# Side-chain swaps in a nanobody against a PilZ domain protein

The starting design was a 115-residue nanobody (VHH) with no well-defined position on its target, a PilZ domain-containing protein from Methylobacteriaceae. All structures and effects on binding described here came from computation, and none was measured.

Target sequence: MADWREAVSRGDRPARTPSPKRFRVMQQGRIVLGPEHLLPCIVRDLSPRGASLRLPRPTALPERFDLVIAGHELRTVAVQLRWQRADFAGVTFLPRD

Starting nanobody: QVQLQESGGGLVQPGGSLRLSCAASGSISRFVYMGWYRQPPGKQREWVATIFVDGSIVYADSVKGRFAISRDNAKNTVYLQMNDLKPEDTAVYYCNANDGRRDSWGQGTQVTVSS

Residues are numbered sequentially along each chain, without an antibody numbering scheme. Each mutant was made from, and compared with, the best design available at that point, called the template. Swaps always refer to the nanobody.

## The CDR1 and CDR2 loops

The first mutant combined Y33L in CDR1 with D54G in CDR2, exchanging an aromatic ring for a branched aliphatic group and removing an acidic side chain. Neither original residue had contacts that could be assigned. Predicted affinity for this mutant went down. It also lacked a reliable pose, so the loss could not be traced to a contact or to either swap.

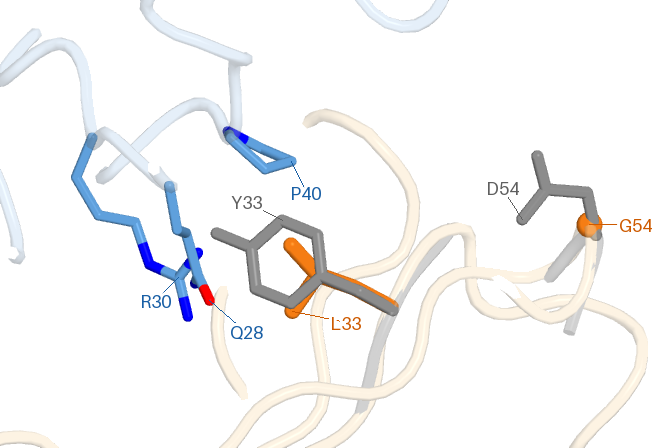
The Y33L and D54G swaps near target Q28, R30 and P40, with the earlier binder overlaid on the new pose; old side chains are gray, new ones orange and target residues blue. Here and below, any dashes link polar atoms that lie close in one sampled model; a bond that most other predictions lack is treated as absent in the text.

Y33F, again made on the starting design, kept the ring and removed only the hydroxyl from a residue with no known partner. Modelled engagement of the target waned. The placement remained uncertain and offered no structural explanation, and the starting design stayed the template.

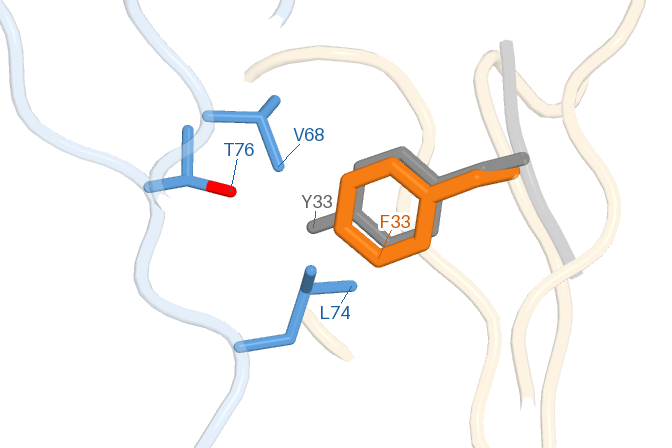
The Y33F swap with target V68, L74 and T76.

V58I added one carbon to a CDR2 side chain that likewise had no assignable contacts. The mutant's computed affinity probably rose above the template's. I58 lay in glancing contact with target Q28, R30 and A70, which suggested that its extra reach helped the nanobody settle against this surface. V58I was carried forward.

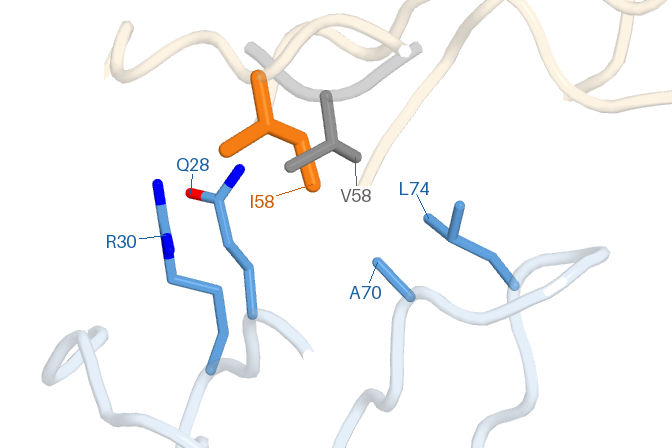
The V58I swap with target Q28, R30, A70 and L74.

## The CDR2 surface

In the new template, nanobody T50 rested against target L74, and nanobody V53 against target E36 and L38. The next mutant lengthened both side chains through T50Q and V53I. The pair was predicted to stabilize binding greatly.

Q50 and I53 kept the partners of the residues they replaced, and the new contacts appeared elsewhere. Nanobody W47, in the framework, now packed against target A70 and formed a hydrogen bond to the backbone of target G71, while nanobody I58 came to rest on target L74. The longer side chains may have seated the whole binding face more snugly, although their separate contributions could not be resolved. Both swaps entered the template.

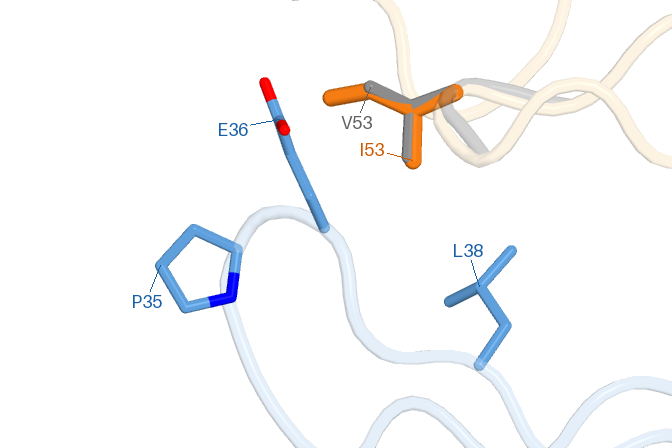
The V53I swap with target P35, E36 and L38.

F52K and S56G were then introduced together. The ring of nanobody F52 had lain against target R30, L38 and V68, and nanobody S56 had formed a hydrogen bond to the same arginine. This mutant was expected to bind much more weakly than the template, and it had no dependable pose. Lysine would bring a positive charge toward R30 in place of a nonpolar ring, while glycine has no hydroxyl to offer. Either change, or both, could have accounted for the loss.

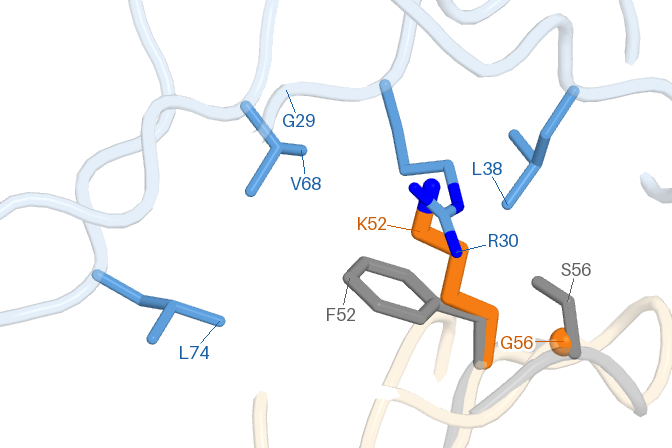
The F52K and S56G swaps, overlaid on the template's pose, with target G29, R30, L38, V68 and L74.

Another double mutant, I53Y with I58E, replaced two isoleucines. The first had packed against target E36 and L38, and the second against target Q28 and L74. Predicted affinity fell steeply, and the nanobody could no longer be placed with confidence. A tyrosine might have been too bulky at position 53, and a glutamate poorly suited to lying against leucine, but the mutant did not distinguish these possibilities.

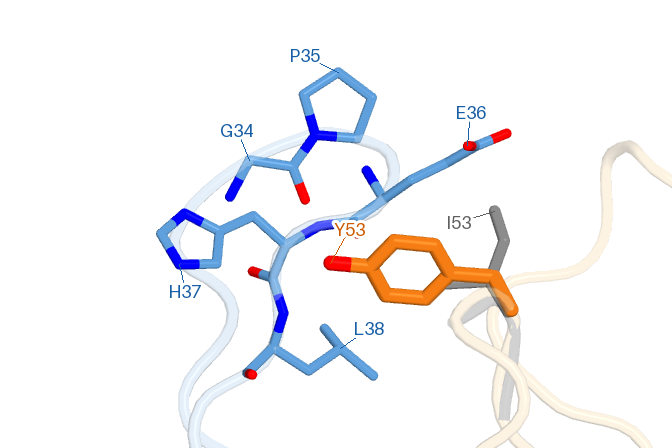
The I53Y swap, overlaid on the template's pose, with target G34, P35, E36, H37 and L38.

I58K changed only the residue resting on target Q28 and L74, making it long, flexible and positively charged. Engagement of the target weakened sharply in the model, and no reliable pose emerged. Lysine presumably could not reproduce the compact nonpolar packing of isoleucine, and the nearby target R30 may have disfavored its charge.

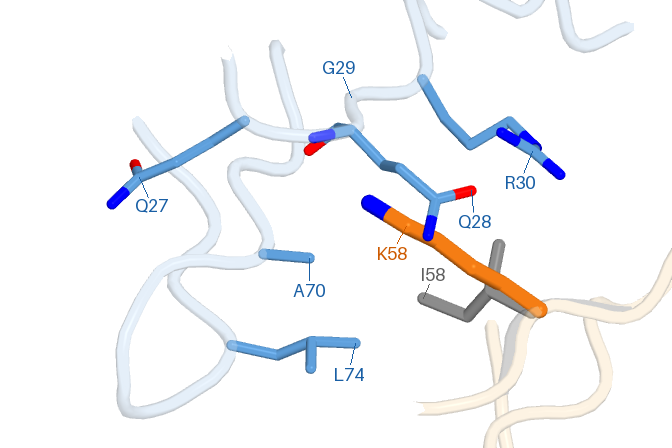
The I58K swap, overlaid on the template's pose, with target Q27, Q28, G29, R30, A70 and L74.

I58V returned the same position, still packed against target Q28 and L74, to its starting residue while retaining Q50 and I53. The mutant's computed affinity probably sank far below the template's, and its placement became uncertain. Valine is also nonpolar and branched, so hydrophobic character alone was evidently insufficient. Together with the earlier V58I result, this suggested that the site needed the length of isoleucine, which remained in the template.

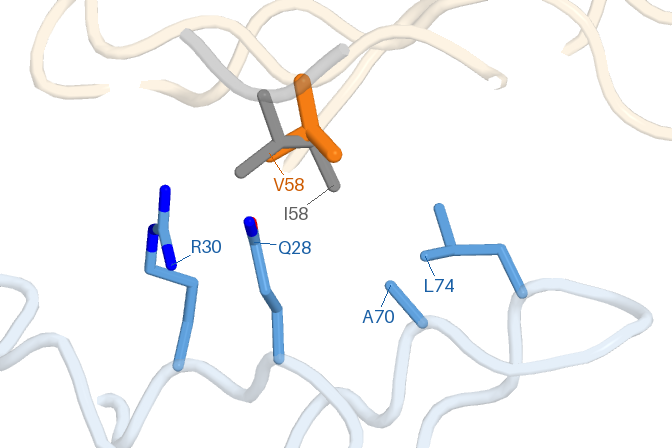
The I58V swap with target Q28, R30, A70 and L74.

## Positions 32, 33 and 54

In the template, the ring of nanobody Y33 lay on target V68 and L74. Y33E substituted a smaller, acidic side chain. The prediction classed this swap as strongly destabilizing for binding.

The nanobody adopted a different pose, in which E33 formed a salt bridge with target R49 and a hydrogen bond with target W83. A carboxylate is costly to bury against valine and leucine, which may explain the move. The new polar contacts apparently did not make up for the original arrangement, showing that a salt bridge alone is no sign of a better design.

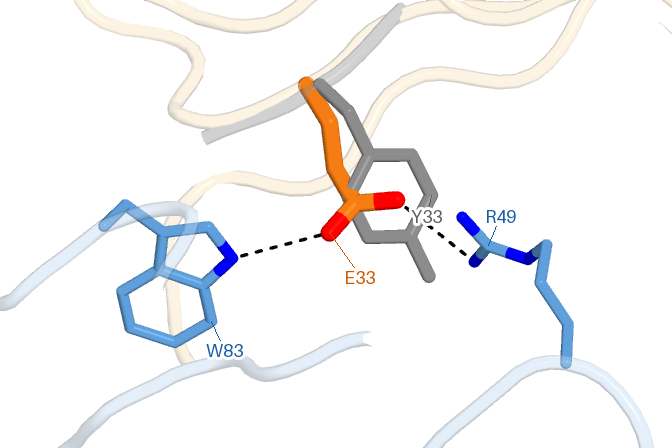
The Y33E swap with target R49 and W83, the earlier binder overlaid on the new pose.

The adjacent CDR1 residue, nanobody V32, only grazed target V68, and V32L extended it without adding polarity. This mutant was expected to bind more strongly than the template. L32 packed against target V32 and L38, and a further contact appeared between nanobody Q44 in the framework and target H72. Leucine branches one carbon farther from the backbone than valine does, and this probably let it reach a nonpolar patch that valine had missed. V32L was kept.

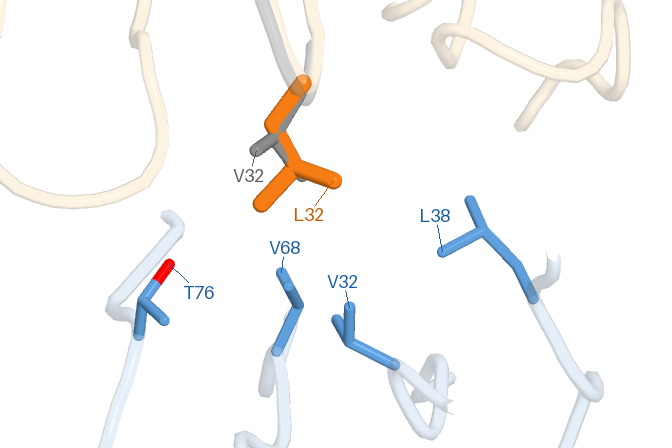
The nanobody V32L swap with the target's V32, L38, V68 and T76.

L32Y was next combined with D54V. The leucine had been in contact with target V32 and L38, and the aspartate with target L38. Predicted affinity dropped markedly, leaving no well-defined pose. Tyrosine may have overfilled the space that leucine occupied, or valine may have been a poor replacement for aspartate despite the nonpolar partner. Neither swap could be blamed individually.

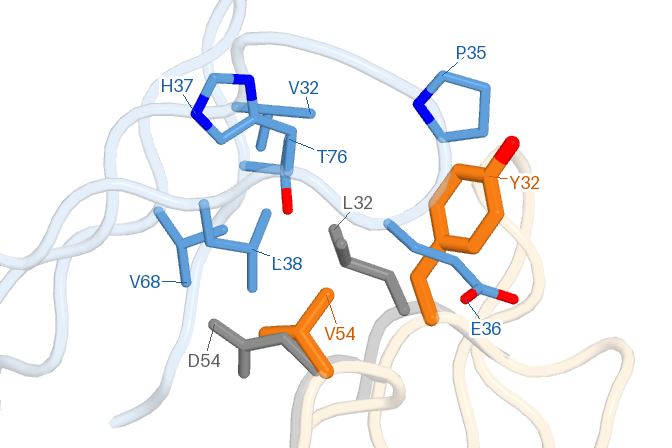
The L32Y and D54V swaps, overlaid on the template's pose, with target V32, P35, E36, H37, L38, V68 and T76.

D54N kept nearly the same shape at the residue lying against target L38 but removed its negative charge. Modelled engagement of the target diminished greatly. N54 ended up brushing target L61, P62 and E63, away from the former site, and nanobody Q44 lost its contact with target H72. The result suggested that the carboxylate mattered, but the contacts did not show why, since D54 had no identified salt bridge. The template retained both L32 and D54.

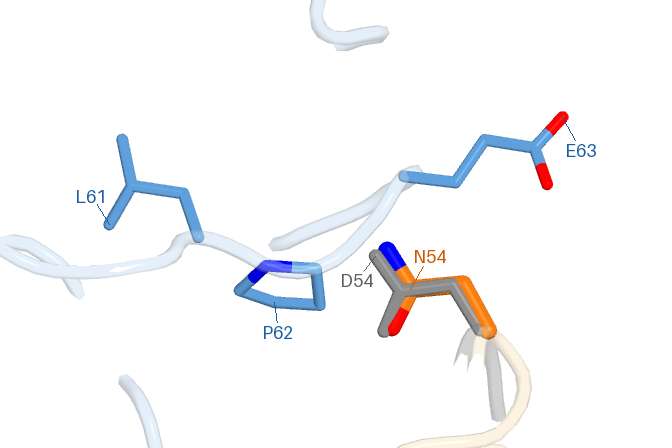
The D54N swap with target L61, P62 and E63, the earlier binder overlaid on the new pose.

## The CDR3 loop

Nanobody G100 formed a hydrogen bond through its backbone to target R96, near the end of the target chain. G100S added a small polar side chain at this position. The mutant's computed affinity probably stayed level with the template's. S100 made only light contact with target T76, and the bond to R96 was no longer seen. That bond may therefore have contributed little, or its loss may have been offset. With no clear gain, glycine was retained.

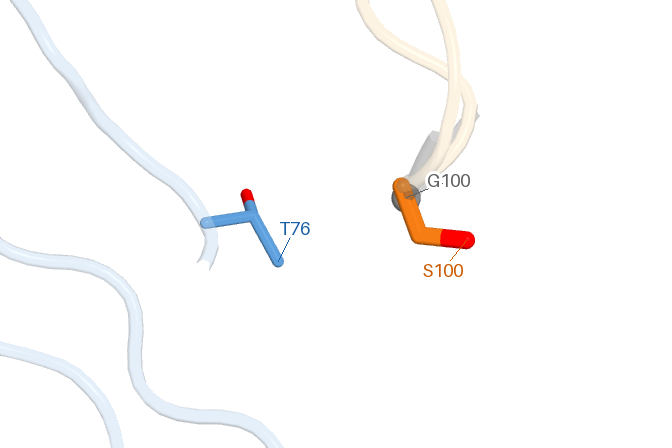
The G100S swap with target T76.

## Aromatic positions in CDR2 and CDR1

F52W enlarged the ring that sat against target R30, L38 and V68. The swap was predicted to destabilize binding severely, and the mutant had no trustworthy pose. Tryptophan preserves aromatic character, so size and shape were the likelier cause. Its fused rings may not have fitted the space that these three target residues left for phenylalanine.

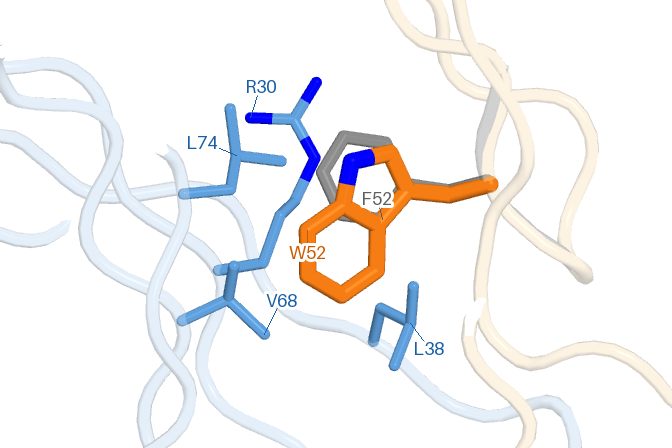
The F52W swap, overlaid on the template's pose, with target R30, L38, V68 and L74.

F52W was also paired with I53G, which removed the neighboring side chain that had rested on target E36 and L38. This mutant was expected to bind far more weakly than the template, and it too could not be placed reliably. Any room or flexibility supplied by glycine did not rescue the larger ring. Because F52W alone had already caused a large predicted loss, the pair said little about position 53 itself.

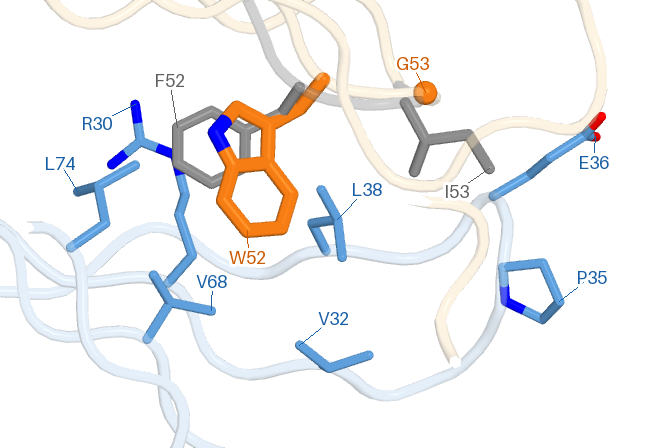
The F52W and I53G swaps with target R30, V32, P35, E36, L38, V68 and L74.

Y33F was made again, this time in a template where the tyrosine packed against target V68 and L74. Predicted affinity stayed about the same. F33 kept both contacts, implying that the ring did the work in this pose and the hydroxyl added little. The same swap had been unfavorable in the starting design, a reminder that a result on a poorly placed binder need not carry over to a well-seated one. The template kept Y33.

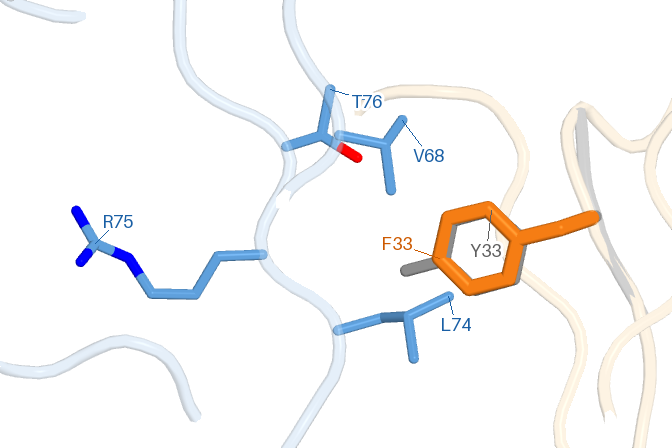
The Y33F swap with target V68, L74, R75 and T76.

## What the target favors in a binder

The best design overall carried V32L, T50Q, V53I and V58I. Its predicted binding was far stronger than that of the starting design, and its interface was modelled with confidence.

Final nanobody: QVQLQESGGGLVQPGGSLRLSCAASGSISRFLYMGWYRQPPGKQREWVAQIFIDGSIIYADSVKGRFAISRDNAKNTVYLQMNDLKPEDTAVYYCNANDGRRDSWGQGTQVTVSS

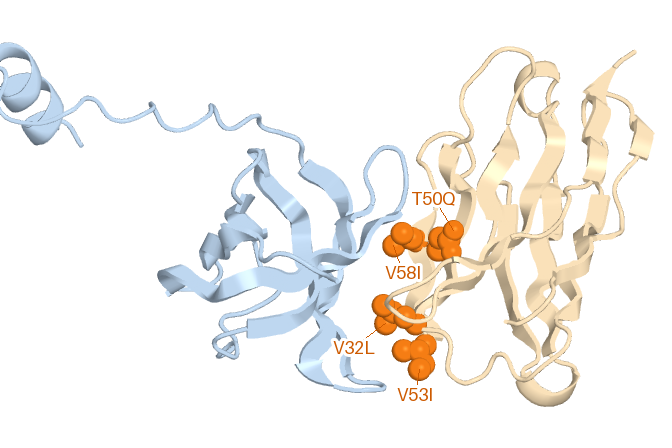
The whole final complex, with the target in pale blue, the nanobody in pale orange and the side chains that differ from the start as orange spheres.

The predictions favored close, largely nonpolar packing on the target's strands, particularly V32, L38, V68 and L74. In CDR1, this meant leucine at position 32 and an aromatic ring at 33, where tyrosine and phenylalanine served about equally in the final pose. In CDR2, it meant phenylalanine at 52 and isoleucine at 58, together with Q50 and I53, whose benefit was established only as a pair. Aspartate was preferred at 54 for reasons that remained unclear. S56 supplied a hydrogen bond to target R30 but was never varied alone.

The framework extended the modelled interface along target residues 70 to 74. Nanobody W47 packed against target A70, H72, E73 and L74 and bonded to the backbone of G71, while nanobody Y37 lay against target E73 and bonded to the backbone of L74. Nanobody Q44 and the backbone of R45 met target H72. In CDR3, position 100 tolerated glycine or serine, and R101 formed a salt bridge with target D97 while lying close to the like charge of target R96. The framework residues and R101 were not varied, so their importance remained untested.

The predictions argued against placing charge on the nonpolar surface at positions 33 and 58, shortening I58, enlarging F52 or neutralizing D54. They favored modestly longer side chains where there was room to fill, with closely matched size and shape where the packing was already established.